# A helical minibinder against a Segetibacter sigma-70 factor

The site on this target, the DNA-directed RNA polymerase sigma-70 factor from Segetibacter, posed a mixed chemical problem. Its helices presented aliphatic and aromatic side chains among lysines and arginines, next to a glycine-containing loop with accessible backbone. A binder had to cover nonpolar surface while accommodating the polar groups around it.

Target sequence: MTKDVGMSETLMIRNCISGDRKSQKLLYDKFSVKMRHACLRFTKNDVDLEDILQDSFARLFKNLHKYRGDGCFEGWVRRIFINISIEHVKRRKVYVVELDGLENLLVAKHFDVLETLYAKDLLKASYTISPGCRNVFNLYAVGGFTHQEIGEKLGITQSTSKSQYTRAKVKLRDIIQSR

Starting minibinder: DDDDEEELEEELRKLIKKMRKIYERMKESAEDDDDEDDLKLLQEGMIISGFMMIFGGSDGFKKYKKKLAKNLKTEEGKEFLELMKEFAKVFEKQ

Backbone model:
């Protein structure tokens, strides 16, 4: 494999950061097939795969200015796509009471500022605990699932679900009270 | 003791499960702006109820219950509010 003729990788990156749509399309075209293949092991669902790819490209373009030029650019891109894929797999293991719109609830203009602030604080605190503990917390406290059901959904024991829930309680209590 | 706390949390969890079932039914059948408006309120209500079960702090819950009573538009929303009232009564038995 050789470098692309006509435009250096460095120049393509600079142009994408500056918003040049032709360069953004070239970057997209260069990586779309390669990154699709890299993400296939995380999902067999075409809709999920397209969501992962869309999120990953959005993250890529948003963070492109952070690439320092050290090492392999394709490797840096691949890391972004793999991390997003892992985030999507973890979300699929959470029973989703469809809480993905919590940020929309917090910014809704129809709610009292004080009550909105309480919901915002709770959401922010929940993202400061580990994904595993957060998943158990969401399923138990917000979804109303039993620890047995949570164990089945997440592939853990009922005992592990109880311990992760207790850990989440302690961490969230500390965060809420320290404010 | 620990057994009493688990029993209370289990009773409250069952009420949250009922709230979730209402939310899920309404989400599947949502057709208009009133349905969508209420769905947003119900989602927040489940979050606040879950946190009340774990941390207490009834003032925020009471204020949110009043907000729901003023703003809920659908029959499903009213059913959800009745569950939040029942939730509060169970919690106050302590």

All structures were modeled, and the binding effects estimated from them have not been checked by experiment.

Initially, binder helix 1 ran along the target loop around Gly144, helix 2 lay against target Leu122 and Phe137, and helix 3 reached target Glu115. Each trial modified the best design so far, called the template, and was compared with it. Below, residues numbered up to 94 belong to the binder and higher numbers to the target.

## The middle of helix 2

Trial 1 made Gly50→Phe, where the glycine had only grazed target Ala141. Predicted affinity was much lower. The complex could not be modeled reliably, possibly because the ring had no room so close to the target.

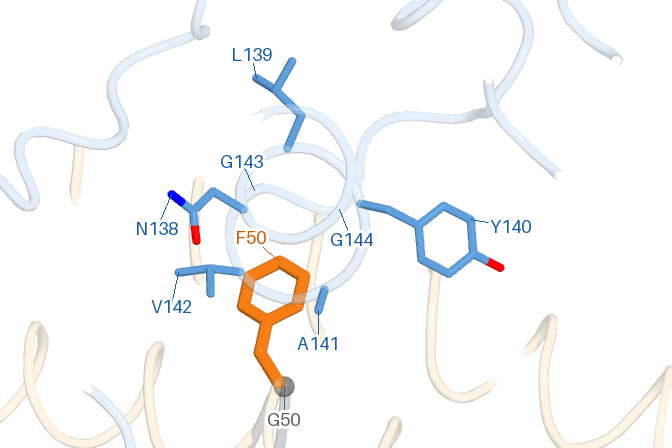
Gly50→Phe is laid onto the earlier pose near target Ala141, with the old residue gray, the new one orange and target residues blue. Each close-up shows one of several predicted models, with close polar atoms joined by dashes; the text follows the consensus of the predictions, so the two can differ.

Trial 2 tried Gly50→Asp, again opposite target Ala141. It was far inferior by the score. No dependable pose emerged, and the failure of two such different side chains suggested a need for small size.

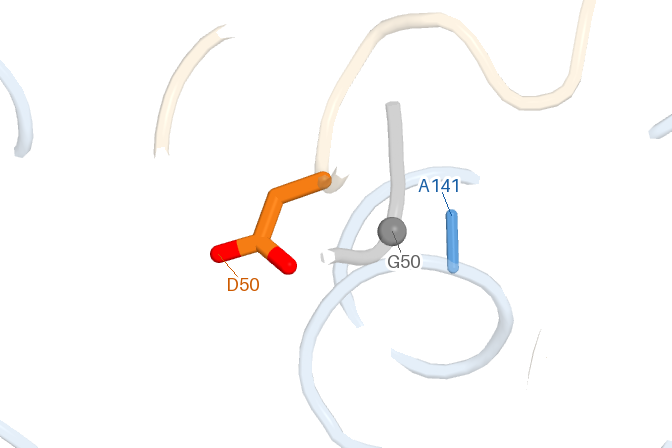
Gly50→Asp is shown beside target Ala141.

Trial 3 introduced Phe51→Leu, replacing a ring that rested on target Leu122 and Phe137. The substitution was predicted to be harmless but was not adopted. Leucine retained Leu122 alone, so the Phe137 contact apparently mattered little in this template.

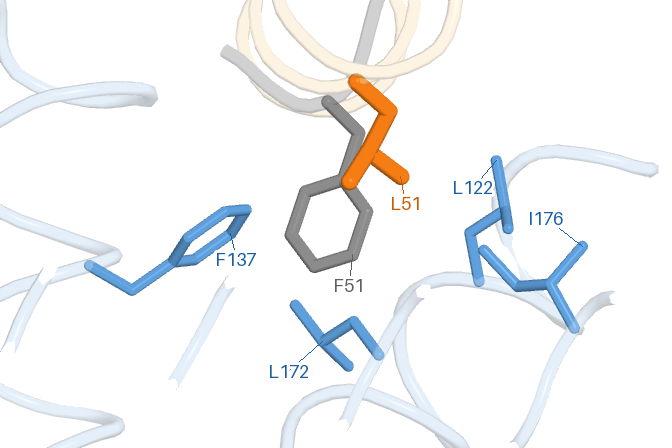
Phe51→Leu is shown with target Leu122 and Phe137.

Trial 4 combined Phe51→Leu/Lys67→Asn, also removing a helix 3 salt bridge to target Glu115. Predicted affinity was about the same, and the template stayed. Leu51 again met Leu122, while Asn67 merely brushed target His110. The bridge seemed dispensable, as ion pairs exposed to water often are.

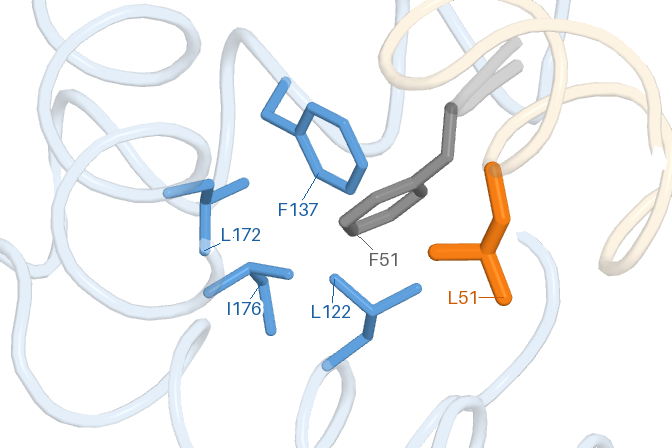
Phe51→Leu from the paired substitution appears near target Leu122 and Phe137.

## Around the target's glycine loop

Trial 5 made Lys17→Asn/Met53→Phe. The lysine had skimmed target Gly143 and Gly144, and the methionine had lain against Tyr140 and Ala141. The pair was roughly neutral by the score and was not kept. Asn17 settled against Gly144, and Phe53 held Ala141 but not Tyr140. New packing elsewhere, including binder Ile47 on target Val97, may have offset that loss.

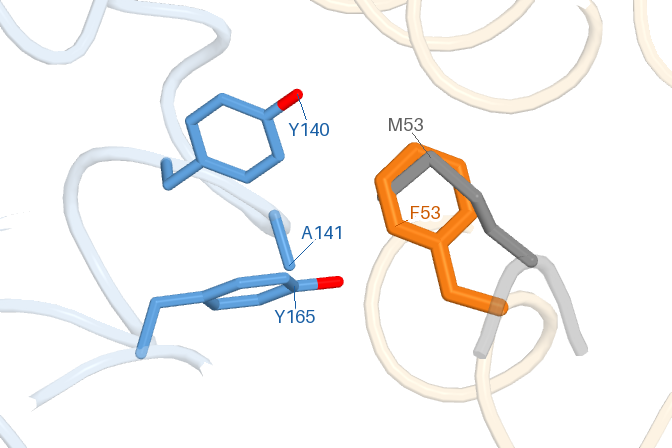
Met53→Phe is shown with target Tyr140, Ala141 and Tyr165.

Trial 6 tested Arg13→Glu/Glu24→Ile. The arginine had contacted target Tyr140, Gly144 and Thr146 and hydrogen-bonded to the Gly144 backbone, whereas Glu24 had no consistent partner. The pair was predicted to be very harmful, leaving no trustworthy pose. Glutamate cannot donate arginine's hydrogen bond, a plausible cause, although neither substitution was tested alone.

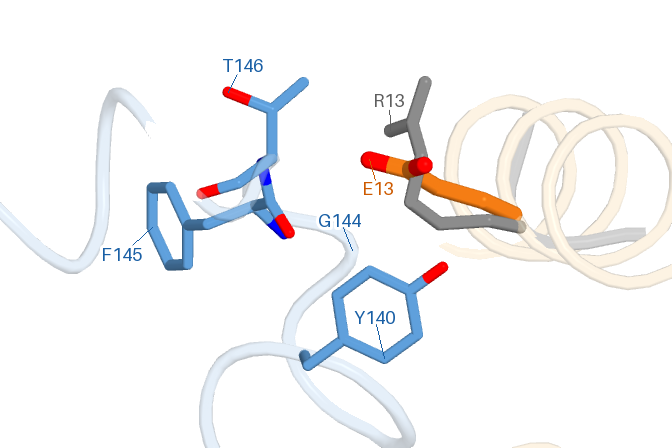
Arg13→Glu is shown against target Tyr140, Gly144 and Thr146.

Trial 7 made Lys17→Val at the fringe of target Gly143 and Gly144. Predicted affinity was lower. Valine packed against Gly144, but binder Arg13 and Ile16 stopped doing so, and Arg13 also left Thr146. The branched side chain may have disturbed its neighbors' fit along the loop.

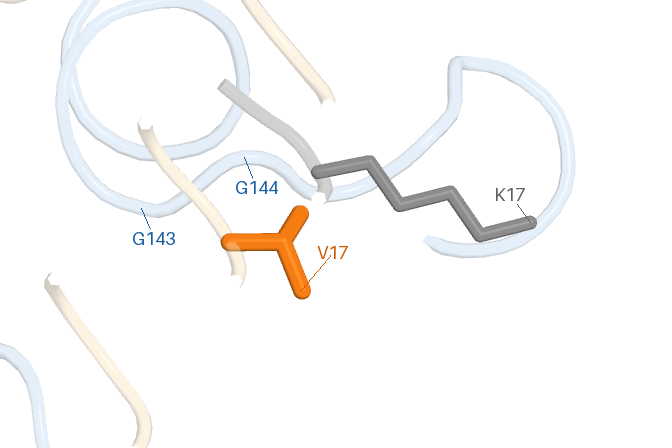
Lys17→Val is shown beside target Gly143 and Gly144.

## Facing the target's helices

Trial 8 introduced Ile47→Ala/Met53→Glu, where isoleucine had touched target Leu102 and methionine had covered Tyr140 and Ala141. The variant was greatly inferior by the score and could not be placed with confidence. Lost nonpolar packing, a partly buried charge or both could have been responsible.

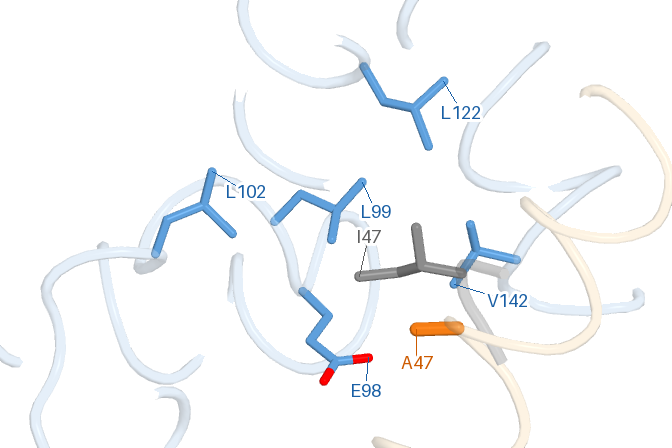
Ile47→Ala is shown with target Leu102, Leu122 and Val142.

Trial 9 made Ile54→Val. The isoleucine had contacted target Phe137, Tyr165 and Lys169, with its backbone hydrogen-bonded to Arg173. Predicted affinity was higher, and the variant became the template. Valine kept all these partners except Tyr165, while binder Glu9 gained packing on Tyr140 and Lys17 on Gly144. Removing one carbon perhaps let the helices seat more comfortably.

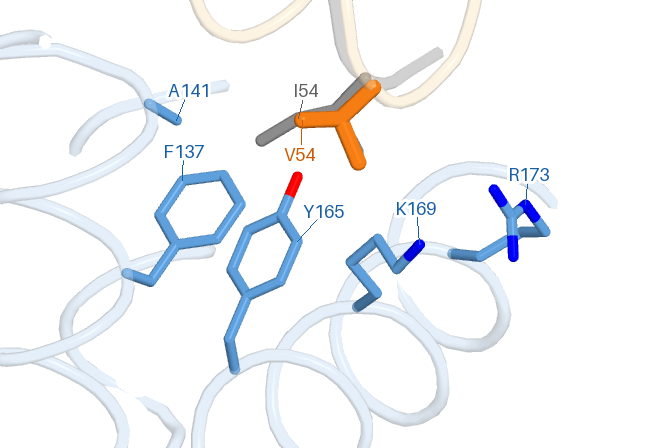
Ile54→Val is shown among target Phe137, Tyr165, Lys169 and Arg173.

## Charged positions on helix 1

Trial 10 tested Glu9→Lys, where glutamate had lain against target Tyr140 and Tyr165 and hydrogen-bonded to the latter. The reversal was predicted to be harmful. Lysine found no lasting contact, and nearby target Lys169 probably made a positive charge unwelcome.

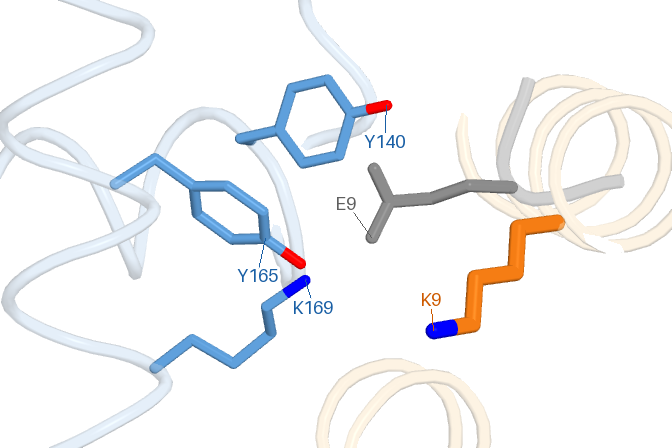
Glu9→Lys is shown with target Tyr140, Tyr165 and Lys169.

Trial 11 made Lys17→Arg, with the lysine now resting on target Gly144. Predicted affinity hardly changed, so lysine stayed. Arginine kept Gly144 and formed a salt bridge with target Glu149 as the pose shifted. The cost of desolvating the charges may have canceled their attraction.

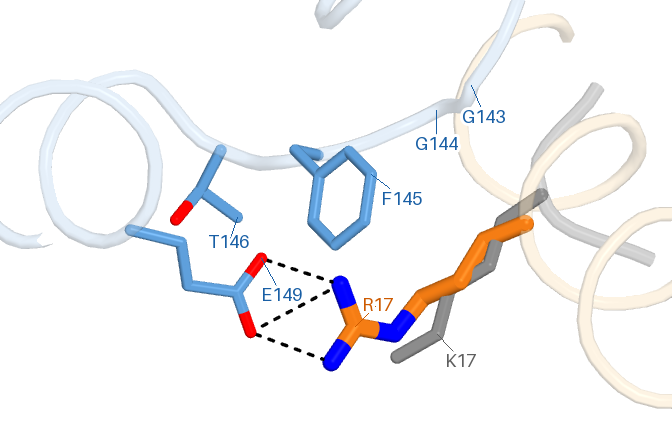
Lys17→Arg is shown near target Gly144 and Glu149.

## Nonpolar positions on helices 1 and 2

Trial 12 combined Leu12→Phe/Phe55→Asp. Leu12 had no regular target contact, while Phe55 had packed against target Phe137, Leu172, Arg173 and Ile176. The pair was superior by the score, and both were carried forward.

The binder shifted, and Asp55 hydrogen-bonded to target Tyr118, touched Ile176 and formed a salt bridge with Arg179. Binder Glu5 paired with target Lys169, while Met53 left Tyr140 and Ala141. Aspartate plausibly suited this basic edge, but Phe12, still without a target partner, could have altered the binder's internal packing. Their contributions could not be separated.

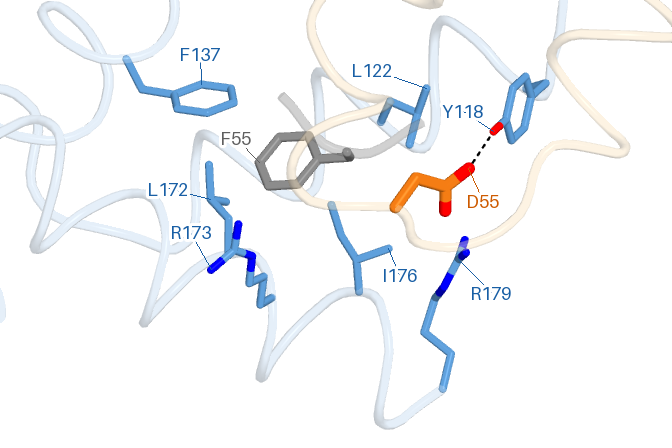
Phe55→Asp is shown with target Tyr118, Ile176 and Arg179.

Trial 13 made Ile16→Met, where isoleucine had covered target Val142, Gly143 and Gly144. The substitution was predicted to be helpful and entered the template. Methionine packed only against Val142, and binder Glu9 lost its hydrogen bond to Tyr165, so the contacts did not explain the gain.

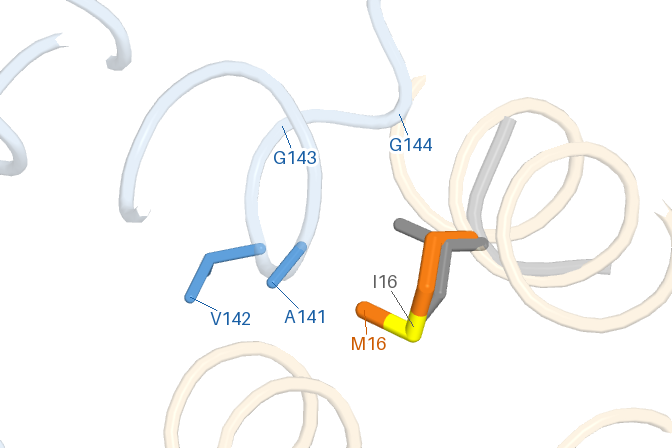
Ile16→Met is shown beside target Val142, Gly143 and Gly144.

## The Leu122–Phe137 pocket and the loop edge

Trial 14 tested Phe51→Leu/Gln94→Met. By now Phe51 sat among target Leu122, Leu123, Ser126, Phe137, Val142 and Ile176, while terminal Gln94 had no stable partner. Predicted affinity was much lower. Leucine retained only Leu122 and Phe137, and Met94 gained no steady contact. The pose moved, and binder Glu44 lost its hydrogen bonds to target Glu115 and Thr116, possibly a consequence of an underfilled pocket.

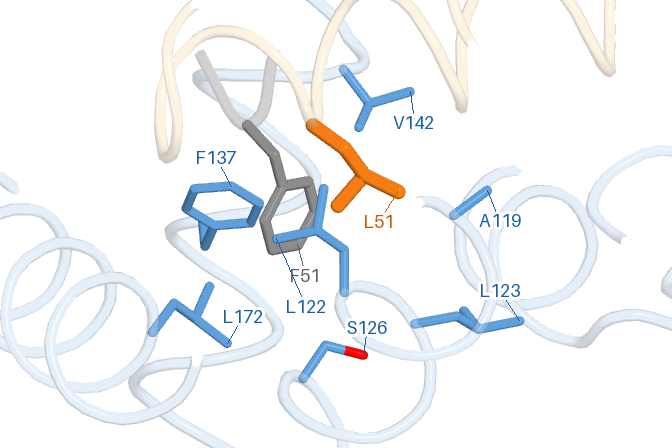
Phe51→Leu is shown among target Leu122, Leu123, Phe137 and Val142.

Trial 15 repeated Lys17→Arg on the current template, where lysine lay against target Gly144. It was about equal by the score and was not retained. Arginine added a hydrogen bond to the Gly144 backbone and the Glu149 salt bridge, which again may have offered little over contact with water.

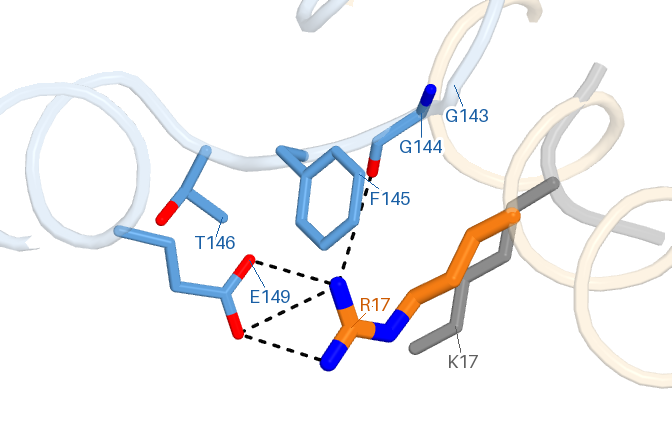
Lys17→Arg is shown with target Gly144, Thr146 and Glu149.

Trial 16 made Phe51→Leu alone, taking the ring out of the same pocket. It was predicted to be strongly harmful. Packing again shrank to target Leu122 and Phe137, the binder moved, and Glu44 lost its hydrogen bonds. This substitution was therefore enough to account for trial 14. Its neutrality in trial 3 suggested that the ring became important once the pose had surrounded it more fully.

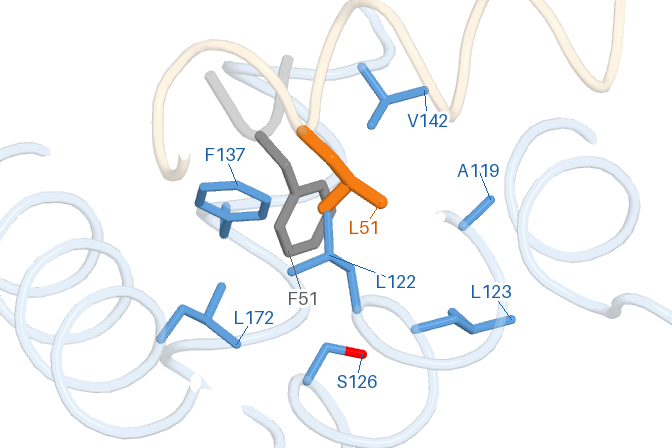
Phe51→Leu is shown near target Leu122, Ser126 and Phe137.

Trial 17 combined Lys17→Arg/Phe51→Leu, changing the residues against target Gly144 and in the pocket. The variant was inferior by the score. Arg17 reached Glu149 and the Leu51 backbone hydrogen-bonded to target Tyr118, but the shifted pose again lacked the Glu44 bonds. The added polar contacts may have partly compensated for the missing ring.

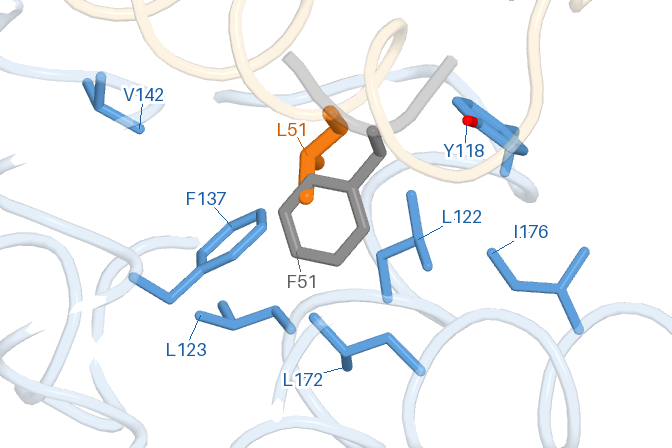
Phe51→Leu is shown with target Tyr118, Leu122 and Phe137.

Trial 18 made Arg20→Glu/Phe51→Tyr. Arg20 had lain against target Leu102, Gly143 and Phe145 and hydrogen-bonded to the Gly143 backbone, while Phe51 had occupied the pocket. Predicted affinity was lower. Glu20 scarcely reached the target, whereas Tyr51 kept most pocket contacts and hydrogen-bonded to target Asn138. Losing arginine seemed the likelier cause, although burying a hydroxyl could also have carried a cost.

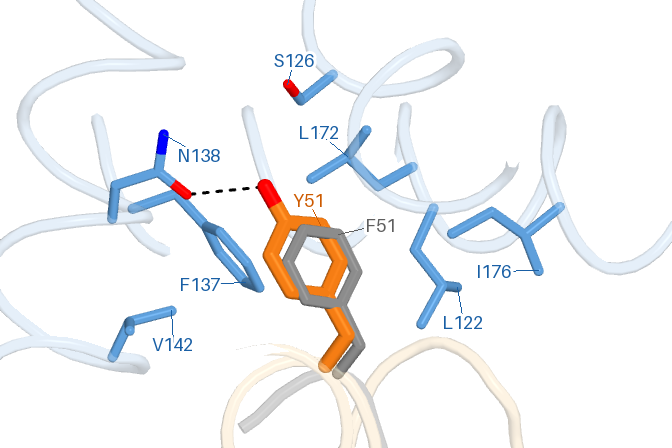
Phe51→Tyr is shown with target Leu122, Phe137 and Asn138.

## The whole interface

The best design came from trial 13 and carried Leu12→Phe/Ile16→Met/Ile54→Val/Phe55→Asp. Its predicted affinity was far higher than that of the starting design, and its interface was modeled with confidence.

Final sequence: DDDDEEELEEEFRKLMKKMRKIYERMKESAEDDDDEDDLKLLQEGMIISGFMMVDGGSDGFKKYKKKLAKNLKTEEGKEFLELMKEFAKVFEKQ

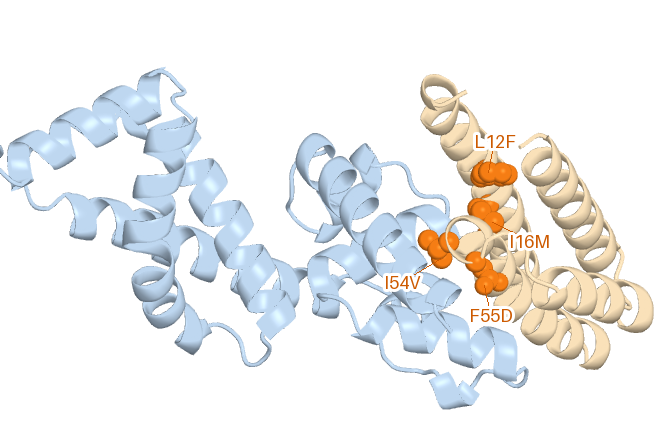
The final complex is shown with the target pale blue, the binder pale orange and side chains that differ from the start as orange spheres.

On binder helix 2, the predictions favored closely matched sizes: glycine at 50, phenylalanine at 51 in the target's Leu122–Phe137 pocket, and compact valine at 54. Polar residues flanked this core, with Glu44 bonding to target Glu115 and Thr116, and Asp55, favored together with Phe12, bonding to target Tyr118.

On helix 1, they favored methionine at 16 against target Val142 and an acidic residue at 9 near target Tyr165 and Lys169. Arginines at 13 and 20 hydrogen-bonded to the target's loop backbone, although the evidence for keeping them came from paired substitutions. Position 17 accepted lysine or arginine about equally.

The predictions disfavored bulk or charge at 50, valine at 17, variants reversing the charge at 9, 13 or 20, and the joint loss of nonpolar packing at 47 and 53. Leucine at 51, tolerated at first, was also disfavored once the ring had engaged the full pocket.